The target is a DUF7344 domain-containing protein from Salinigranum halophilum.

Target sequence: MMGSTERGDESPEGNRARRIYAVLSDARCRTILSTLDRDGPMQQARLAAAVVADERGVSVEAVPDSDAERVLCELYHLHLPKLDRAGLIAWEDETVRTRLSEPRPVVPDAQAFLEADRTRAARCFRLLAVDERRAALTVLSRIDGPVALSTLVTAVQHADAVDTSGRDLDALRLAFHHLHLPKLDRAGLLRYDAERKRVEPVAAGAVVDDVV

Starting binder sequence: MLLLERTDDFSPELRARFEAFYAEQREKYHKAFDNGEYKSGKTGDAFYDEDMAFLEKLKAEEAELEKR

In silico complex, binder last:
């Protein structure tokens, strides 16, 4: 029995959404998904080297073997299990491939109904390519209950993952009000009350977006 | 090189000890990841170093037993 059952009222859908949100909020998980999308399926050892190369902005040939080994261990024991459990990769026999852009084979009709979760995950992945949106979800993951728009924007402005130097705080607030929060709300990644300018955390990503 | 593969030539007892240690470590860094406290690279390097230190401790223990 996994210890996760000790949270007796969390649904399987809520748990899946939380897993998708967690991995898409992680920079290395996003690098893994982007690498697989660009270069196709590959062995996990090759993926580890590609991740190091991408993170350092160097060619794969410049990656020391010891650095690739450390990252491979990290991928094997953490990132790949998390991505696999979230349904965003297929990981078999040390080969890794993305599930976000995988061509659909001819499948039994029953399995066609499950494809909606992958389409939602792909949409969320594209939405979260924007640093400000990821920072907002990270801030919201660490608070209990609603937060005012101005408070959220201030926290995003100070986030390490977002370069806001030279950015007008009012411009950032307007972009959140008119663009970022409506898109994240429509995708089910948060709730935004535009009239009261309040933002609530919700379970990430797997909710069917009937209004989009 | 995966850490569990480095125990392939261990006795069953030593392998079981490493696997138990590693299962506890895995739970720790997975909880840190879920809480947003895991920093890829830095946190991972710290856990890797702890795992390697324990692995080397077990190798030393096995070598001492074989001297007897």
């Amino acid at each position: 029995m996994m210890g996760s059952t000790e949270r007796g009222d969390e649904s399987p859908e809520g748990n899946r959404a939380r897993r998708i949100y967690a991995v898409l909020s992680d920079a290395r998980c996003r690098t893994i998904l982007s690498t697989l999308d660009r270069d196709g399926p590959m062995q996990q050892a090759r993926l580890a080297a590609a991740v190091v190369a991408d993170e350092r902005g160097v060619s794969v040939e410049a990656v020391p073997d010891s650095d690739a080994e450390r990252v491979l261990c990290e991928l094997y024991h953490l990132h790949l299990p998390k991505l696999d459990r979230a349904g965003l990769i297929a990981w078999e026999d040390e080969t890794v491939r993305t599930r976000l852009s995988e061509p659909r084979p001819v499948v039994p009709d029953a399995q066609a109904f499950l494809e909606a979760d992958r389409t939602r995950a792909a949409r969320c992945f594209r939405l979260l390519a924007v640093d400000e949106r990821r920072a907002a979800l990270t801030v919201l993951s660490r608070i209990d209950g609603p937060v005012a728009l101005s408070t959220l924007v201030t926290a995003v402005q100070h986030a390490d993952a977002v370069d806001t130097s030279g950015r007008d705080l009012d411009a950032l607030r307007l972009a959140f009000h008119h663009l970022h929060l409506p898109k994240l709300d429509r995708a089910g990644l948060l709730r935004y009350d535009a009239e009261r300018k309040r933002v609530e955390p919700v379970a990430a990503g797997a909710v069917v977006d009937d209004v989009v | 090189m995966l850490l569990l593969e480095r125990t392939d030539d261990f006795s069953p007892e030593l392998r079981a000890r490493f696997e138990a240690f590693y299962a506890e470590q895995r739970e720790k860094y997975h909880k840190a990841f879920d809480n947003g406290e895991y920093k890829s690279g830095k946190t991972g390097d710290a856990f890797y170093d702890e795992d390697m230190a324990f692995l080397e401790k077990l190798k030393a223990e096995e070598a001492e037993l074989e001297k007897r």

All structures and binding effects described here are predicted by computation rather than measured in a laboratory.

## Step 1: F33W

The binder's F33, on helix 2, rests against target residues A22, V23, D26, L78 and K82. With F33W, predicted affinity rises sharply, and this design becomes the current lead. Tryptophan meets the same residues, so its larger ring probably fills this partly nonpolar patch more completely. Nearby, the binder's Y22 and R26 gain contacts with target Y76, while Y22 loses a hydrogen bond to target H77.

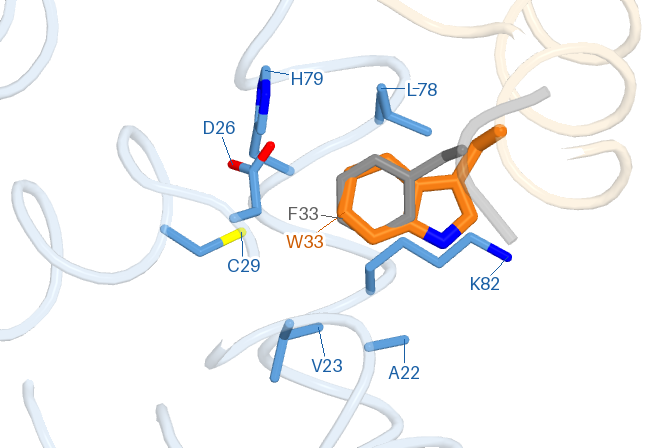
F33W beside target A22, V23, D26, L78 and K82, with the old side chain in gray, the new one in orange and target residues in blue. Here and below, any dashes link polar atoms that lie close in one sampled model; a bond that most other predictions lack is treated as absent in the text.

## Step 2: E5I

E5, on the binder's helix 1, lies near the target's E94, another negative charge. E5I scores far below the current lead. Isoleucine finds no lasting partner, and the binder loses its R6 salt bridge to target E69, along with some packing by L2 and W33. Any relief from repulsion seems to be outweighed by disturbance of neighboring contacts.

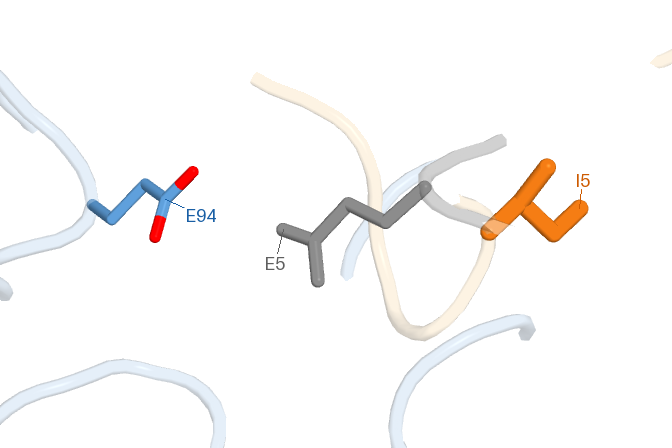
E5I and the target's E94.

## Step 3: Y38Q

From the binder loop after helix 2, Y38 hydrogen-bonds to target E74 and leans on L78. Y38Q brings a large predicted loss, and the binder can no longer be placed reliably. Glutamine can donate hydrogen bonds, but it probably cannot match tyrosine's reach or its broad face against the leucine.

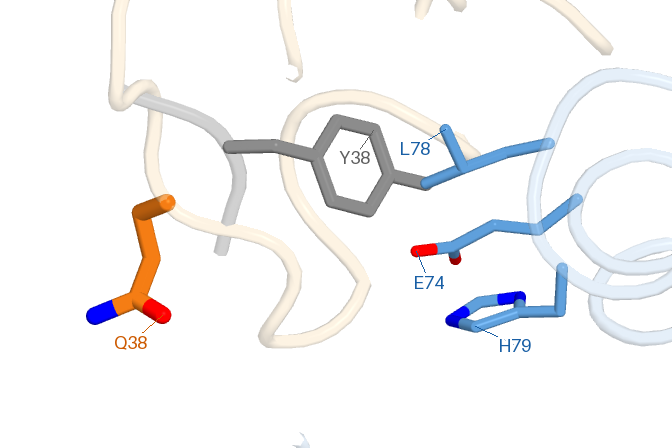
Y38Q near target E74, L78 and H79.

## Step 4: H30W

The binder's H30, on helix 2, hydrogen-bonds to the backbone of target H77 and touches L78 and K82. H30W leaves predicted affinity essentially unchanged and is not kept. Tryptophan, which also has a ring NH, preserves the hydrogen bond and exchanges contact with L78 for P81, apparently an even trade.

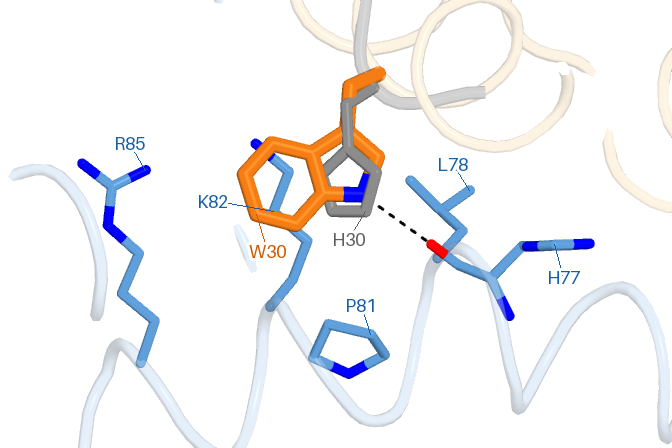
H30W among target H77, L78, P81 and K82.

## Step 5: D34Q and Y38K

D34Q replaces the helix 2 residue that forms a salt bridge with target K82, and Y38K replaces the loop tyrosine contacting target E74 and L78. The pair is predicted to destabilize the complex greatly, leaving its arrangement uncertain. Lysine could in principle pair with E74, but it lacks the ring, as glutamine did in step 3. The separate cost of D34Q is unknown.

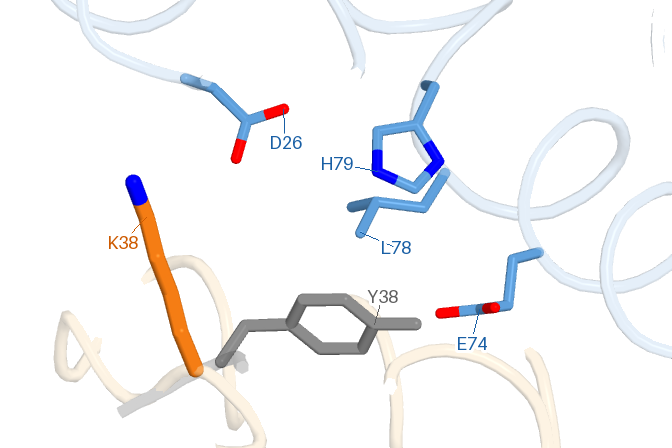
Y38K overlaid on the earlier pose, near target D26, E74, L78 and H79.

## Step 6: R26Q and W33I

On the binder's helix 2, R26 lies against target Y76 and H77, hydrogen-bonding to H77 and the Y76 backbone, while W33 covers the patch around target V23 and L78. With R26Q and W33I, predicted affinity falls steeply, and no dependable binding mode emerges. Both replacements are smaller and may fall short of their partners, though either swap could account for the loss.

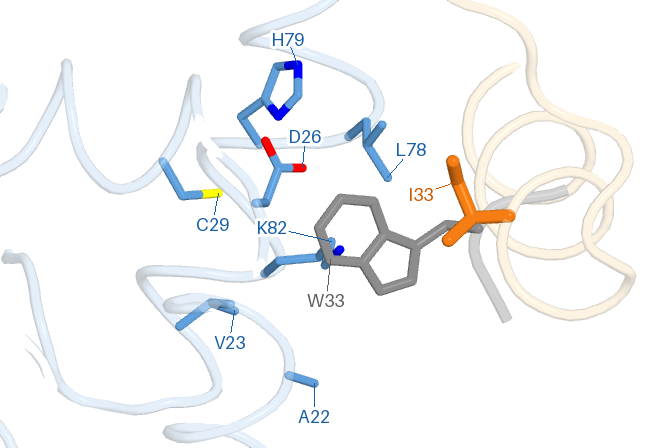
W33I beside target A22, V23, D26, L78 and K82.

## Step 7: Y48N

Y48, on the binder's helix 3, lies across target E69, R70 and C73 and hydrogen-bonds to E69. The Y48N variant is a much poorer predicted binder, with no well-defined position on the target. Asparagine is polar but probably too short to reach E69 or cover this surface.

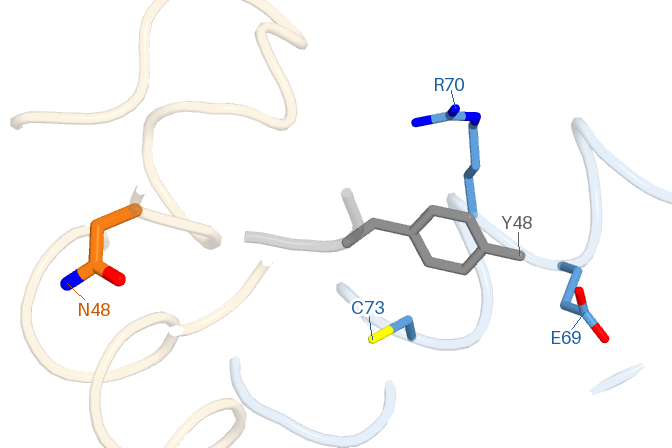
Y48N overlaid on the earlier pose, with target E69, R70 and C73.

## Step 8: Y48L

Y48L puts a nonpolar side chain in place of the same tyrosine, the partner of target E69, R70 and C73. The result is a large predicted loss. Leucine still touches R70 and C73 but gives up E69 entirely. Taken with step 7, this suggests that the site needs tyrosine's combination of length, flat surface and hydrogen bonding.

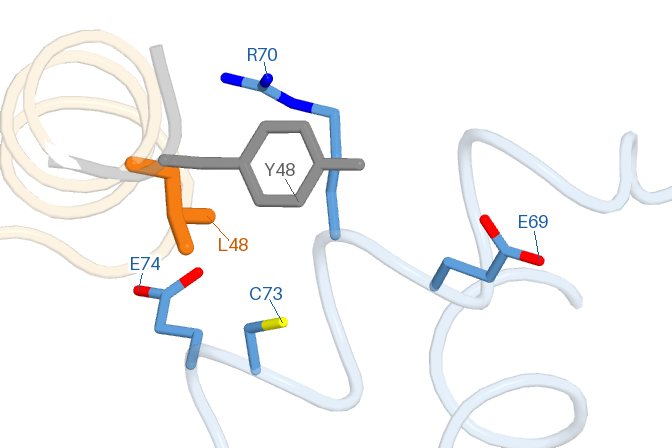
Y48L near target E69, R70, C73 and E74.

## Step 9: M1R

The binder's first residue, M1, only grazes target E69 and L72. M1R scores about level with the current lead and is set aside. Arginine makes the same marginal contacts and forms no salt bridge with E69, perhaps because the chain end is too mobile.

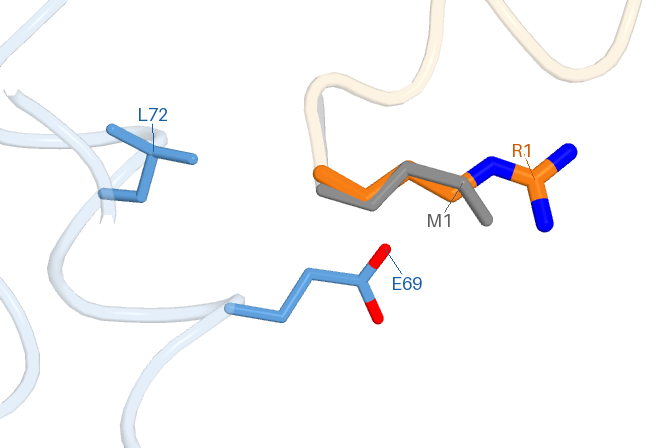
M1R with target E69 and L72.

## Step 10: L2R

L2, just before the binder's helix 1, nestles against target L72 and Y76. Predicted affinity falls a long way with L2R. Arginine leaves both partners and merely brushes target Q44 and E94. A charged side chain seems ill suited to this hydrophobic spot.

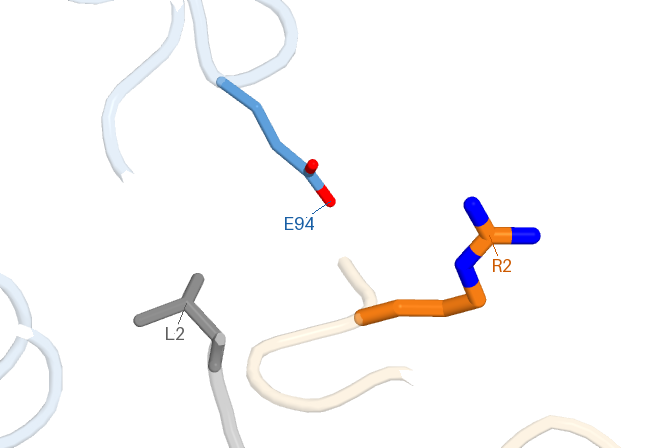
L2R near target E94, with the earlier binder overlaid on the new pose.

## Step 11: D45W

On the binder's helix 3, D45 forms a salt bridge with target R70 but also sits near the negatively charged E74. D45W is predicted to stabilize the complex and becomes the current lead. Tryptophan spreads over target D67, R70 and E74 and hydrogen-bonds to E74, while the binder's W33 loses touch with target A22. Broader packing and an attraction in place of repulsion probably outweigh the lost salt bridge.

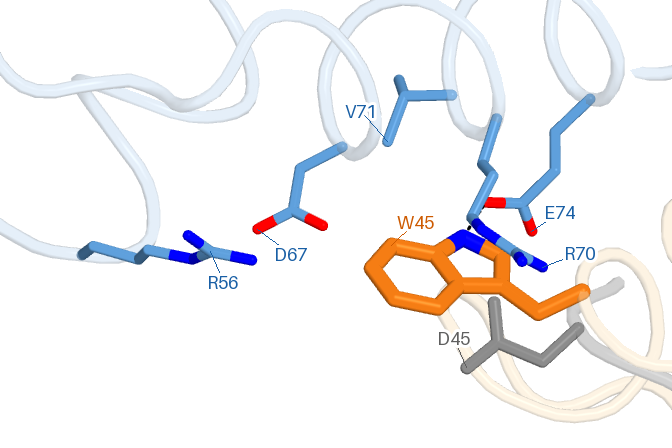
D45W among target D67, R70, V71 and E74.

## Step 12: L2Y and L4A

L2Y enlarges the binder residue resting on target L72 and Y76, and L4A trims a helix 1 residue with no persistent target contact. Together they score far below the current lead. Tyrosine keeps leucine's partners and adds target C73 and H77, while alanine skims E94. However, the binder's R26 and W45 lose their hydrogen bonds to target H77 and E74, respectively. The interface may be shifting unfavorably, though neither swap is tested alone.

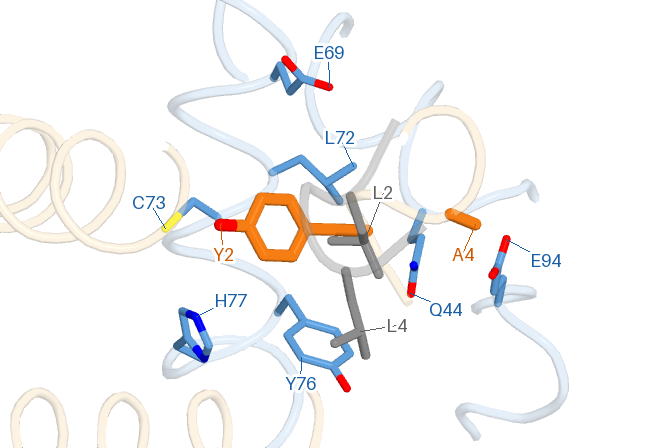
L2Y and L4A with target L72, C73, Y76, H77 and E94.

## Step 13: E5Q and R26Y

E5Q neutralizes the binder's charge near target E94, and R26Y replaces the arginine hydrogen-bonded to target H77 and the Y76 backbone. The predicted loss is large. Glutamine hardly reaches E94, and tyrosine contacts target P81 instead of arginine's partners. The binder's L2 also loses target Y76, and W45 loses E74. The missing arginine bonds are a plausible cause, but step 2 shows that position 5 can be sensitive too.

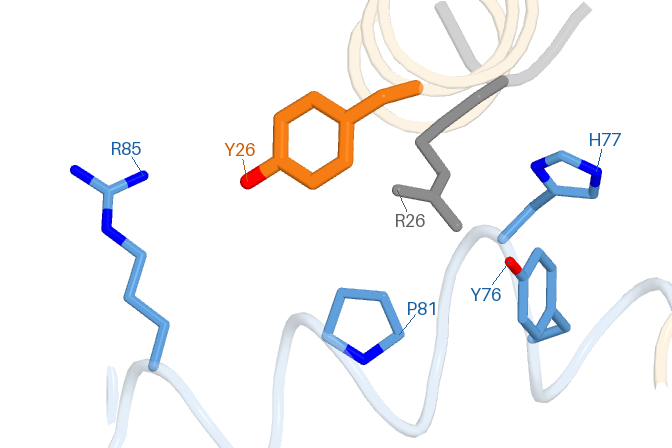
R26Y near target Y76, H77, P81 and R85.

## Step 14: D51Y

D51, on the binder's helix 3, makes only glancing contact with target C73. D51Y gives a far poorer predicted binder. The ring settles against C73, and the binder's Y22, S40 and F47 gain contacts, but R26 loses its bond to the target's Y76 backbone and Y29 loses target E74 and H77. The added bulk may displace helix 2, although the contacts do not explain the size of the drop.

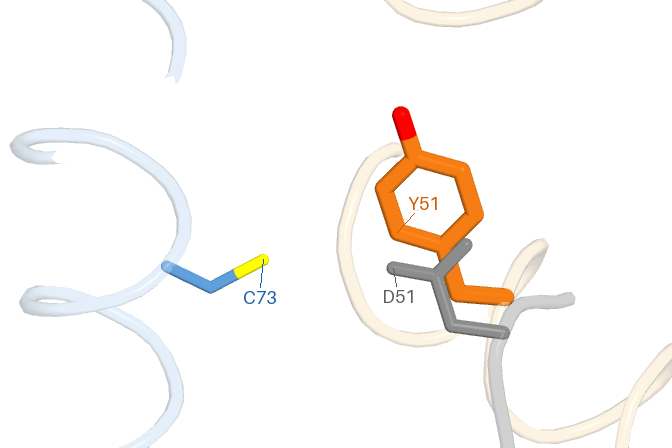
D51Y and the target's C73.

## Step 15: Y22F and F54Y

Y22F removes the hydroxyl from a helix 2 ring lying against target Y76 and H77. F54Y adds one to a helix 3 ring that has no regular target contact. The combination yields a predicted gain and becomes the current lead. F22 keeps its partners and also reaches target C73, as does the binder's L3, while Y54 stays out of the interface. Dropping a hydroxyl that no longer bonds to the target may allow closer packing, but Y54 could also contribute through the binder's fold.

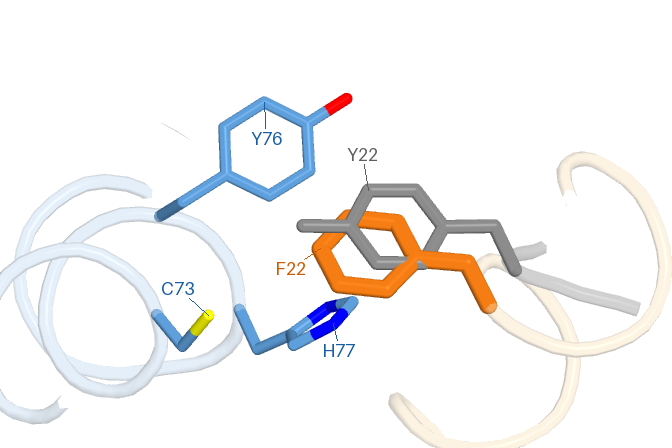
Y22F beside target C73, Y76 and H77.

## What the target wants from a binder

The best design carries F33W, D45W, Y22F and F54Y, and is a much better predicted binder than the starting one.

Final binder sequence: MLLLERTDDFSPELRARFEAFFAEQREKYHKAWDNGEYKSGKTGWAFYDEDMAYLEKLKAEEAELEKR

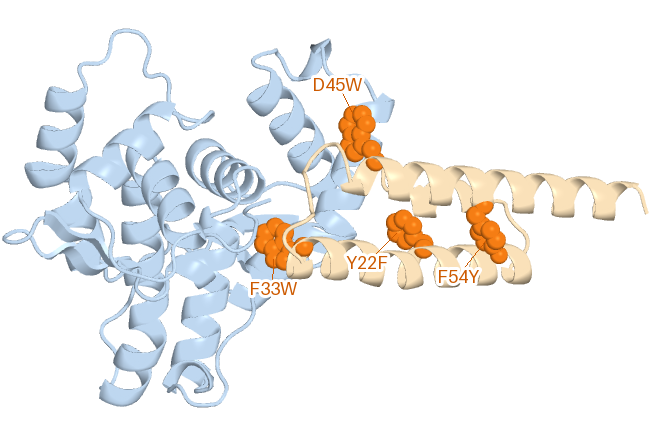
The final complex, with the target in pale blue, the binder in pale orange and the changed side chains as orange spheres.

The predictions favor aromatic side chains along the target's helical surface from E69 to K82. On the binder, tryptophan suits position 33, against target V23 and L78, and position 45, against R70 and E74. Tyrosines at 38 and 48 combine packing with hydrogen bonds to target E74 and E69. Binder L2 and F22 supply nonpolar cover for target L72, C73 and Y76, though F22 is tested only alongside Y54. Position 30 accepts histidine or tryptophan, and position 1 methionine or arginine.

Polar contacts complete the modelled interface. Binder R26 hydrogen-bonds to target Y76 and H77, while R6, D34 and D49 form salt bridges with target E69, K82 and R70, respectively. These are reasonable to keep, although none is tested alone.

The predictions argue against giving up the rings at binder positions 38 and 48, or placing arginine at 2, isoleucine at 5 or tyrosine at 51. Adding contacts or removing a repulsion is not enough in itself, since such swaps fare poorly where they disturb the surrounding hydrogen bonds and packing.